# Fitting an antibody to a TerB family protein

Let's begin with a glutamate. It sits on a loop just past the end of a helix, a negative charge almost next door to an oily isoleucine and phenylalanine. It belongs to our target, a TerB family tellurite resistance protein from Flavobacteriaceae, and our binder is an antibody Fv.

Here is the target sequence, which may be one domain of the protein: MENTALNTTLFENLGKVFYAIANADRNLHENEIARLKAEIEKYWKPIFAEAPYSMAYYIWHAFERCRSNKLAADKAFEEFALYFEQEPGPFTAEIRQLILDTANAIAAAYADKNKSELILLAKLQLLLK

And here is the starting design: VH: QVQLVQSGAEVKKPGASVKVSCKASGYSYTFNLIHWVRQAPGQGLEWIGKINLESGKAHFNQKFEDRATLTVDRSTSTVYMELSSLRSEDTAVYYCAKQSLTSLGYWGQGTTVTVSS VL: DIQMTQSPSSLSASVGDRVTITCRTSGNVDIYLAWYQQKPGKAPKLLIYNVKRLRDAVPSRFSGSGSGTDYTLTISSLQPEDFATYYCQHSGELPWTFGGGTKVEIK

Folding the sequences together gives this model.
Amino acid sequence: MENTALNTTLFENLGKVFYAIANADRNLHENEIARLKAEIEKYWKPIFAEAPYSMAYYIWHAFERCRSNKLAADKAFEEFALYFEQEPGPFTAEIRQLILDTANAIAAAYADKNKSELILLAKLQLLLK
Amino acid sequence: QVQLVQSGAEVKKPGASVKVSCKASGYSYTFNLIHWVRQAPGQGLEWIGKINLESGKAHFNQKFEDRATLTVDRSTSTVYMELSSLRSEDTAVYYCAKQSLTSLGYWGQGTTVTVSS
Amino acid sequence: DIQMTQSPSSLSASVGDRVTITCRTSGNVDIYLAWYQQKPGKAPKLLIYNVKRLRDAVPSRFSGSGSGTDYTLTISSLQPEDFATYYCQHSGELPWTFGGGTKVEIK
């Protein structure tokens, strides 16, 4: 019960950080959303296949809430960072690396990475080290 | 830090059963799946099955499904693997391992089971 | 069941050599492939997961590559502590299976 609630909060905060990367230049592209969907299916879903909930639902629910509220990318990043610092247990070395790989994949889906995306990716790498 | 400590070596006669324990300590939020893998002398690794520490749900390699039982004591975070109707080819080191992502990231020290007449 | 064919079964190499171990699978395992190192009398140790991701504290001389049914573990400059048996393993479906192993001996 509590582990289930903690896991869903993890995925909500993943939605926030992935939204922050995708929205770093205030221009959220369909290619970035499609890439995040592919990353979830391939790398994330198999890890949580026995969970009694859909991890993808919570990632997307948080992502879509950020998008429809037009939350600033740096604010969404800050909310993720606070969660990571307060609840470090879920963030094993392997999970931290997977978050970085997913964030880089989202940023690479857009034709030219801009400075805002590169800055947030660098901040994410420093945070998760 | 995740640690897995297994029970000691066993010597059994053909037809008997063996029950090996694996006590988990140190907590990981993301994965509560314990796998069992064996290694016959001079041989490779063979997957026996897995059990979810939270639900007690187990899955088995079909080769072992009629002889293997996995159970959990959640109060002590201990998993038990029982193998019945032992044969000489069941002589092996039996490992428990904890899943990390989709791989086996943490391993017990192994339990030698010897089956001889 | 997906069968894992590992080659070579053994090899002997000198310190500093580049060593390549291959793993061929009977069905597509996509990214769900791992490599383990096992030293005599010890449990296996996870080196590489998801084909190419190094486990924390694993030296950068180890690398993994491949896709579909053909996968490779490479040691770019063999060190004396790399004497061990190496196993590939898939987790693409149940049951999980391991390759037959490659024993690496250092001259």
């Amino acid at each position: 019960m509590e582990n289930t609630a903690l896991n869903t909060t993890l995925f909500e905060n993943l939605g926030k950080v992935f939204y922050a990367i995708a929205n770093a230049d205030r221009n959220l592209h369909e290619n970035e959303i499609a890439r995040l969907k592919a990353e979830i299916e391939k790398y994330w879903k198999p890890i949580f296949a026995e969970a009694p909930y859909s991890m993808a639902y919570y990632i997307w629910h948080a992502f879509e809430r950020c998008r429809s509220n037009k939350l600033a990318a740096d604010k969404a990043f800050e909310e993720f960072a606070l969660y990571f610092e307060q609840e470090p247990g879920p963030f094993t070395a392997e999970i931290r690396q997977l978050i970085l790989d997913t964030a880089n994949a989202i940023a690479a889906a857009y034709a030219d990475k801009n400075k805002s995306e590169l800055i947030l990716l660098a901040k994410l790498q420093l945070l998760l080290k | 830090q995740v640690q897995l400590v297994q029970s000691g070596a066993e010597v059994k006669k053909p037809g008997a059963s063996v029950k090996v324990s694996c006590k988990a300590s140190g907590y990981s939020y993301t994965f509560n799946l314990i796998h069992w893998v064996r290694q016959a002398p001079g041989q490779g690794l063979e997957w026996i099955g897995k059990i979810n520490l939270e639900s007690g749900k187990a899955h088995f390699n079909q080769k072992f499904e009629d002889r293997a039982t996995l159970t959990v004591d959640r109060s002590t975070s201990t998993v038990y693997m029982e193998l019945s109707s032992l044969r000489s080819e069941d002589t092996a080191v039996y490992y428990c391992a904890k899943q990390s992502l989709t791989s086996l990231g943490y391993w017990g020290q192994g339990t030698t089971v010897t089956v001889s007449s | 069941d997906i069968q894992m064919t590992q080659s070579p079964s053994s090899l002997s190499a000198s310190v500093g050599d580049r060593v390549t171990i291959t793993c061929r699978t009977s069905g597509n395992v996509d990214i769900y492939l791992a490599w383990y190192q096992q030293k005599p009398g010890k449990a296996p140790k996870l080196l590489i997961y998801n084909v190419k991701r190094l486990r924390d504290a694993v030296p950068s001389r180890f690398s993994g590559s491949g896709s579909g049914t053909d996968y490779t573990l490479t040691i770019s400059s063999l060190q004396p502590e790399d004497f061990a048996t190496y196993y590939c393993q898939h987790s693409g479906e149940l049951p999980w299976t391991f390759g037959g192993g490659t024993k690496v001996e250092i001259k």

HC and LC mark the antibody's heavy and light chains, and numbering runs sequentially along each chain shown, without an antibody scheme. Every structure and every change in binding we discuss is a computed prediction, with nothing measured at the bench.

At the start, HC L101 lies against target I47, E94 and I95, and HC K50 and N52 meet our glutamate, target E50. The light chain supplies salt bridges from LC D30 to target K42, LC R53 to target D101, and LC R55 to target E94. Each variant is built on the best design so far, which we'll call the reference, and is compared with it.

## 1. HC T30P and HC T102Y

Together, HC T30P and HC T102Y are predicted to weaken binding sharply, so we keep the starting design. HC T30, in CDR-H1, rests on target P90, and HC T102, in CDR-H3, on target P46. Proline restricts the backbone, and tyrosine needs much more room than threonine. The loops may not accommodate that in this setting, but the variant cannot be placed reliably on the target, so we have no new contacts to check.

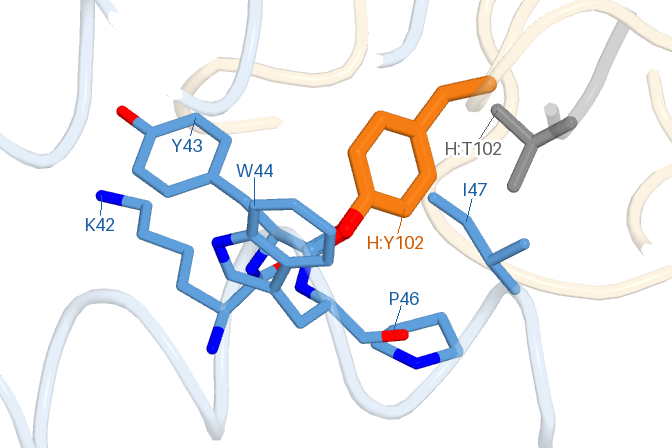
HC T102Y is shown with the old side chain in gray, the new one in orange, and target K42, Y43, W44, P46 and I47 in blue. Only one of the repeated predictions is pictured each time, with dashes for its possible hydrogen bonds; the discussion ignores those that don't recur across predictions.

## 2. HC Y29S and LC R53H

With HC Y29S and LC R53H, predicted binding is far weaker, and the reference stands. HC Y29 lies against target G89 and P90, while LC R53, in CDR-L2, pairs with target D101. Histidine is shorter than arginine and mostly uncharged, so a lost salt bridge is a plausible cause. With no trustworthy pose, though, we cannot separate that from removing the tyrosine ring.

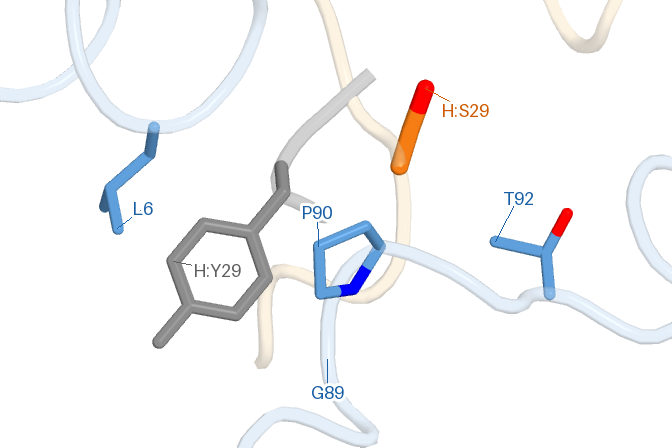
HC Y29S is shown near target L6, G89, P90 and T92, with the variant laid onto the earlier design's pose.

## 3. HC F31I and HC L33I

Now take HC F31I and HC L33I, which are predicted to strengthen binding. Both CDR-H1 mutations enter the reference. HC I31 sits against target I47, as the phenylalanine does before it, and HC position 33 only grazes target E50 with either side chain. A compact, branched side chain may fit more comfortably beside target I47, but these unchanged contacts don't explain the gain.

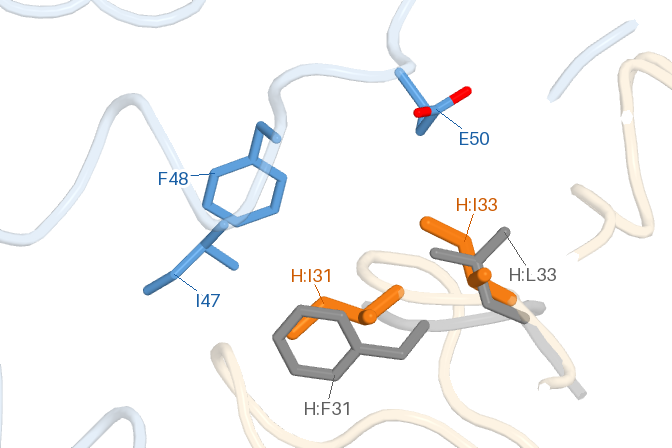
HC F31I and HC L33I appear with target I47, F48 and E50.

## 4. HC L101V and LC D30T

Combining HC L101V with LC D30T is predicted to weaken binding greatly, and neither is kept. In the reference, HC L101 reaches from CDR-H3 to target I47, E94 and I95, and LC D30, in CDR-L1, forms a salt bridge with target K42. Valine shortens the reach, and threonine removes the charge. Either could be why no dependable complex emerges.

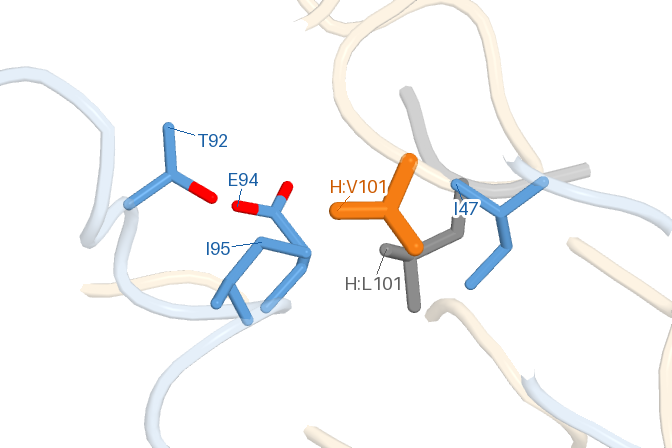
HC L101V is drawn among target I47, T92, E94 and I95.

## 5. HC N52K, LC I31T and LC D56Y

HC N52K, LC I31T and LC D56Y bring a large drop in predicted binding, leaving the reference unchanged. There, HC N52 in CDR-H2 now only brushes target E50, and LC D56 in CDR-L2 only brushes target A93. LC I31, in CDR-L1, is more firmly engaged, against target K42 and Y43. A polar threonine may suit that lysine stem and aromatic ring less well. The variant's placement is uncertain, however, and the bulkier newcomers could also be responsible.

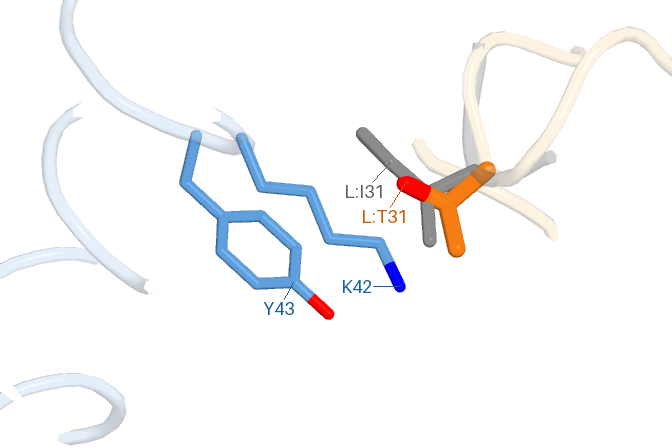
LC I31T is shown beside target K42 and Y43, with the variant superimposed on the earlier design's pose.

## 6. HC Y29D and LC N50L

The pair HC Y29D and LC N50L is predicted to weaken binding, so we set it aside. In the current reference, HC Y29 leans on target N3 and L6, whereas the aspartate lies against target T92. LC position 50, in CDR-L2, hardly reaches target Y43 either way, and nearby LC R53 shifts its packing from target Q97 to D101. A charge without a partner at HC position 29 could be costly, although the light-chain shift may matter too.

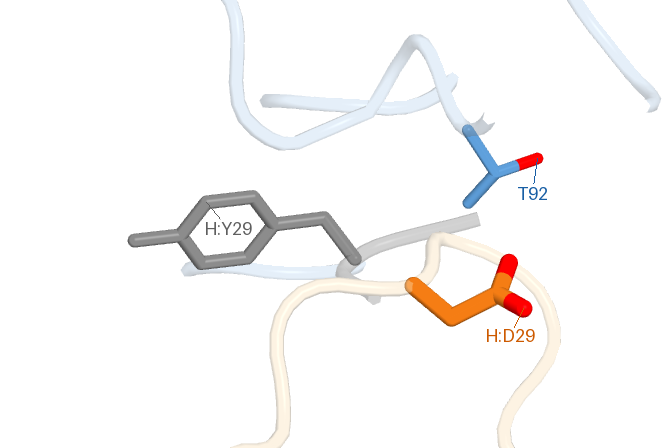
HC Y29D appears beside target T92, with the old binder laid onto the new pose.

## 7. HC L101N and LC I31R

When HC L101N comes with LC I31R, modelled binding weakens severely, and both are dropped. These mutations remove the leucine that meets target I47, E94 and I95, and the isoleucine that meets target K42 and Y43. We get no reliable arrangement of the complex, so we can only infer. Asparagine would bring a polar amide to a largely oily patch, and arginine would put a positive charge beside the target's lysine.

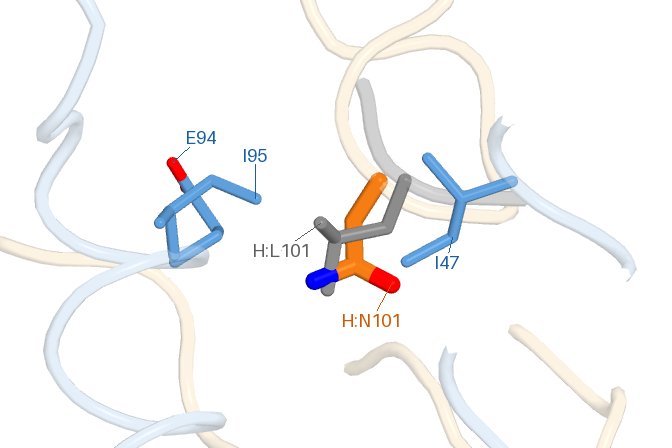
HC L101N is shown with target I47, E94 and I95, the variant overlaid on the earlier design's pose.

## 8. HC T30F and HC E54K

HC T30F and HC E54K are predicted to weaken binding, and the reference holds. HC T30 touches target F48 and P90, and the phenylalanine extends that to target L10, F11 and I95. HC position 54, in CDR-H2, only skims target N3 before and after. Notice that touching more of the target need not help. The ring may be too bulky for this hydrophobic pocket, or the charge reversal may carry a cost that the contacts don't show.

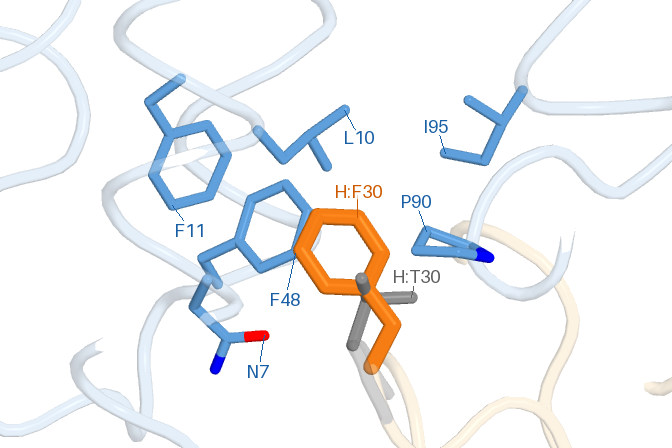
HC T30F is drawn with target N7, L10, F11, F48, P90 and I95.

## 9. HC Y29A and HC T30A

With HC Y29A and HC T30A, predicted binding stays about the same, and we retain the reference. HC A29 gives up the tyrosine's contact with target N3 and L6, and just grazes target G89 and T92. HC A30 trades packing against target F48 and P90 for a backbone hydrogen bond to target N7. Neither original side chain seems essential, though the new bond could be offsetting a loss.

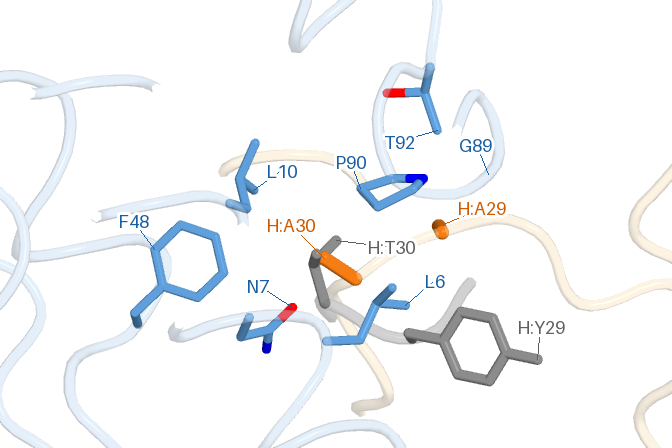
HC T30A and HC Y29A appear with target L6, N7, L10, F48, G89, P90 and T92.

## 10. HC L101V and LC I31V

Here HC L101V is paired with LC I31V, and the result is weaker predicted binding, so neither carries forward. Each side chain loses just one carbon. HC V101 still meets target I47 and E94 but falls short of target I95, while LC V31 stays against target K42 and Y43. LC R53 also loses its packing against target Q97. Since the valine in CDR-H3 also appears in variant 4, its shorter reach is a reasonable suspect, but neither variant isolates it.

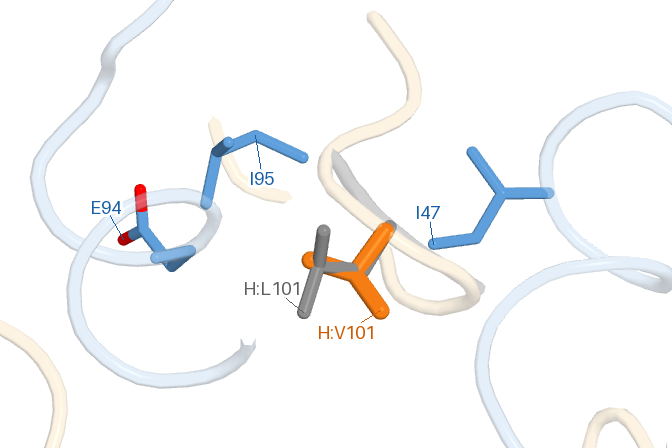
HC L101V is shown next to target I47, E94 and I95.

## 11. HC T30I and HC I33N

HC T30I with HC I33N is predicted to strengthen binding, and this variant becomes the reference. HC I30 keeps the contacts with target F48 and P90 and adds target N7, L10 and I95. HC N33 turns a glancing contact with target E50 into a hydrogen bond. In CDR-H2, HC K50 and N52 settle against that same glutamate, and HC E54 against target P52.

Both mutations make chemical sense: an oily side chain enters an oily pocket, and an amide donates a hydrogen bond to a carboxylate. Because they arrive together, we cannot divide the credit.

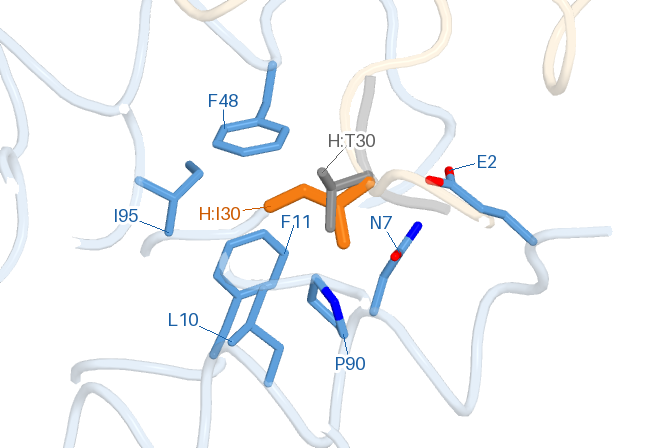
HC T30I is drawn among target E2, N7, L10, F11, F48, P90 and I95.

## 12. HC N32F, LC Y32L and LC D56G

Introduce HC N32F, LC Y32L and LC D56G, and predicted binding weakens a great deal, so the reference stays. LC L32 preserves the packing against target P46 but cannot make the tyrosine's hydrogen bond to the backbone of target K42. LC G56 lets go of target A93.

HC F32 reaches target N3, where the asparagine has no steady partner, and HC S100 gains a hydrogen bond to target E94. Yet HC I31 slips off target F48, and HC K50 and N52 lose their packing against target E50. The losses across both chains apparently outweigh the gains.

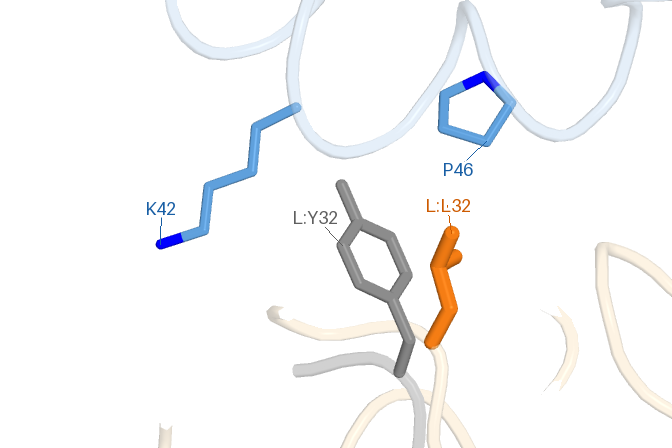
LC Y32L appears beside target K42 and P46.

## 13. HC Y106R and LC Y49A

HC Y106R and LC Y49A are predicted to weaken binding substantially, and we keep neither. In the reference, HC Y106 of CDR-H3 lightly touches target T92, and the framework residue LC Y49 lies against target E94. Neither replacement holds a steady contact. HC S100 gains a hydrogen bond to target E94, but HC K57 loses target E50, HC L101 loses target I95, and LC R53 loses target Q97. Such scattered losses suggest that one or both tyrosines help position the surrounding loops.

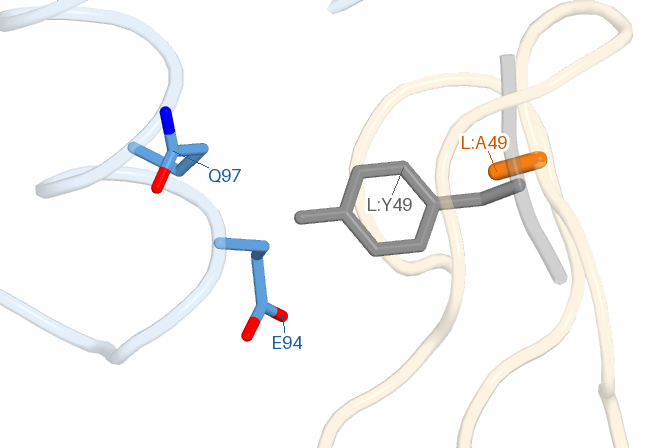
LC Y49A is shown with target E94 and Q97.

## 14. HC Y29T, HC I30P and HC T102Y

The combination of HC Y29T, HC I30P and HC T102Y is predicted to strengthen binding, and all three join the reference. HC T29 rests on target T92, like the tyrosine it replaces, and HC Y102 keeps the threonine's partners, target P46 and I47. HC P30 gives up target F48, stays against target L10, P90 and I95, and makes a backbone hydrogen bond to target N7.

New hydrogen bonds also link HC N32 to target N3, and HC E54 to the side chain and backbone of target T4. Some packing is lost: HC K50 with target E50, LC I31 with target K42, and LC Y32 with target P46.

Recall that the same proline and tyrosine fare very poorly in variant 1. The two variants differ at HC positions 29, 31 and 33, so those neighbours presumably determine whether the pair can fit.

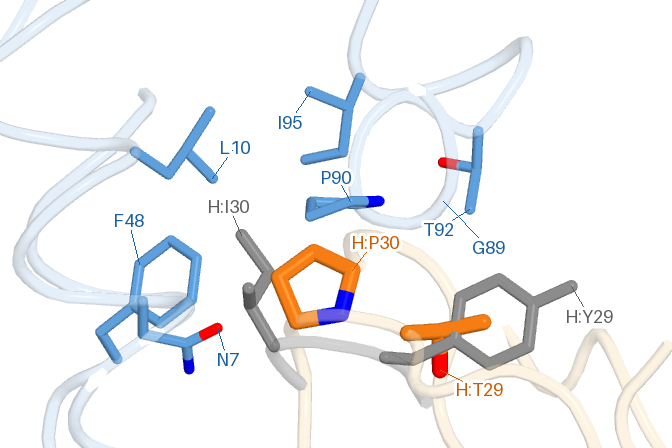
HC I30P and HC Y29T are drawn with target N7, L10, F48, G89, P90, T92 and I95.

## 15. HC P30F and HC Y102S

With HC P30F and HC Y102S, binding is predicted to weaken, and the reference is unchanged. HC F30 presses against target L10, F11, F48 and I95, but lacks the backbone hydrogen bond to target N7. HC S28 and N32 lose their bonds to target N3, as does HC E54 with the backbone of target T4. Meanwhile, HC S102 scarcely reaches target I47 and no longer covers target P46. As in variant 8, the phenylalanine may crowd the pocket, though the small serine could share the blame.

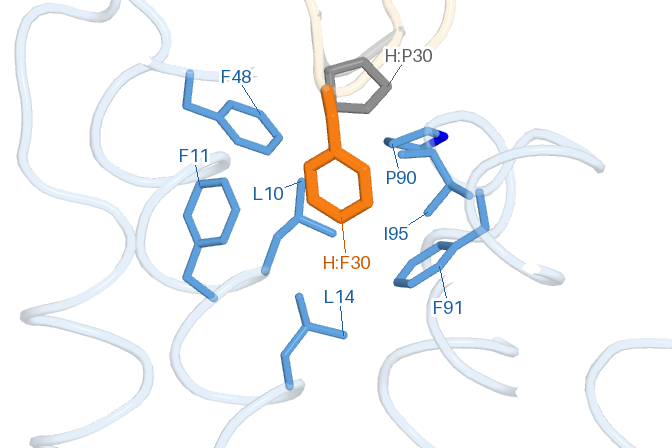
HC P30F appears among target L10, F11, L14, F48, P90, F91 and I95.

## 16. LC Y32W and LC R53L

LC Y32W and LC R53L produce a steep fall in predicted binding, and neither is adopted. In the reference, LC Y32 hydrogen-bonds to the backbone of target K42, while LC R53 lies along target Q97 and pairs with target D101. Tryptophan lacks the tyrosine's hydroxyl, and leucine cannot form a salt bridge. Losing those polar links is a likely explanation, though there is no convincing pose to confirm it.

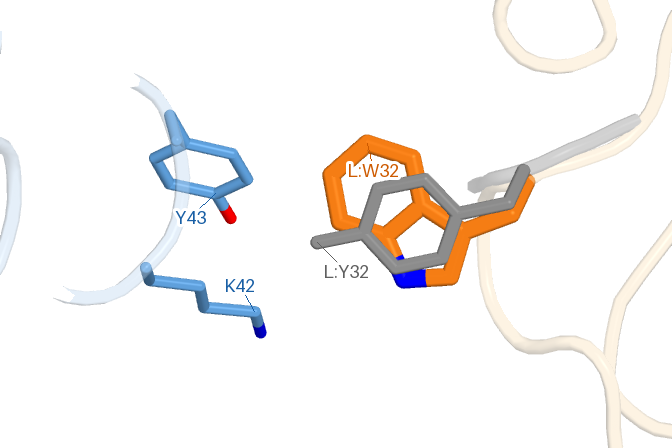
LC Y32W is shown near target K42 and Y43, with the variant placed on the earlier design's pose.

## What this target wants

The best design overall is variant 14, predicted to bind far more strongly than the start. Relative to that start, it carries HC Y29T, T30P, F31I, L33N and T102Y, with the light chain unchanged.

Here is its sequence: VH: QVQLVQSGAEVKKPGASVKVSCKASGYSTPINNIHWVRQAPGQGLEWIGKINLESGKAHFNQKFEDRATLTVDRSTSTVYMELSSLRSEDTAVYYCAKQSLYSLGYWGQGTTVTVSS VL: DIQMTQSPSSLSASVGDRVTITCRTSGNVDIYLAWYQQKPGKAPKLLIYNVKRLRDAVPSRFSGSGSGTDYTLTISSLQPEDFATYYCQHSGELPWTFGGGTKVEIK

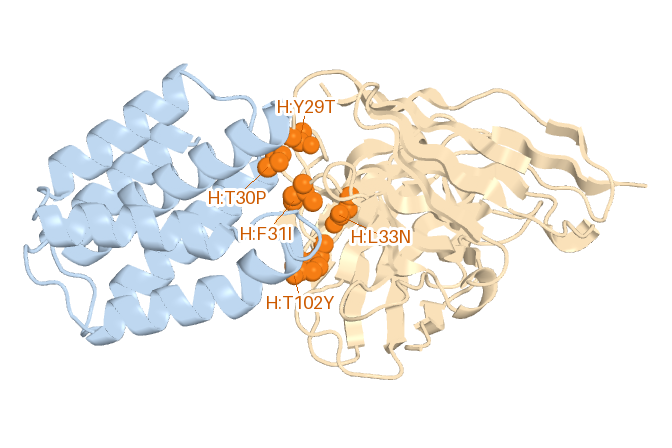
The whole final complex is shown with the target in pale blue, the binder in pale orange, and the side chains that differ from the start as orange spheres.

Our mutations all come in groups, so single-position preferences remain inferences. At the hydrophobic centre, the predictions favor isoleucine at HC 31 against target I47 and F48, leucine at HC 101 against target I47 and E94, and, in this background, tyrosine at HC 102 over target P46 and I47. For the pocket at target L10, P90 and I95, they favor a compact nonpolar residue at HC 30: isoleucine, or proline given suitable neighbours. HC 29 can be small and neutral.

Around that centre, they favor matched polar partners. Target E50 takes hydrogen bonds from HC N33 and H59 and a salt bridge from HC K50, while HC S28, N32 and E54 bond to target N3 or T4. On the light chain, they favor keeping LC D30, R53 and R55 opposite target K42, D101 and E94, along with nonpolar LC I31 and the tyrosines LC Y32 and Y49.

The predictions lean against phenylalanine at HC 30, a shorter or polar residue at HC 101, and replacements that strip the light chain of those charges or tyrosines.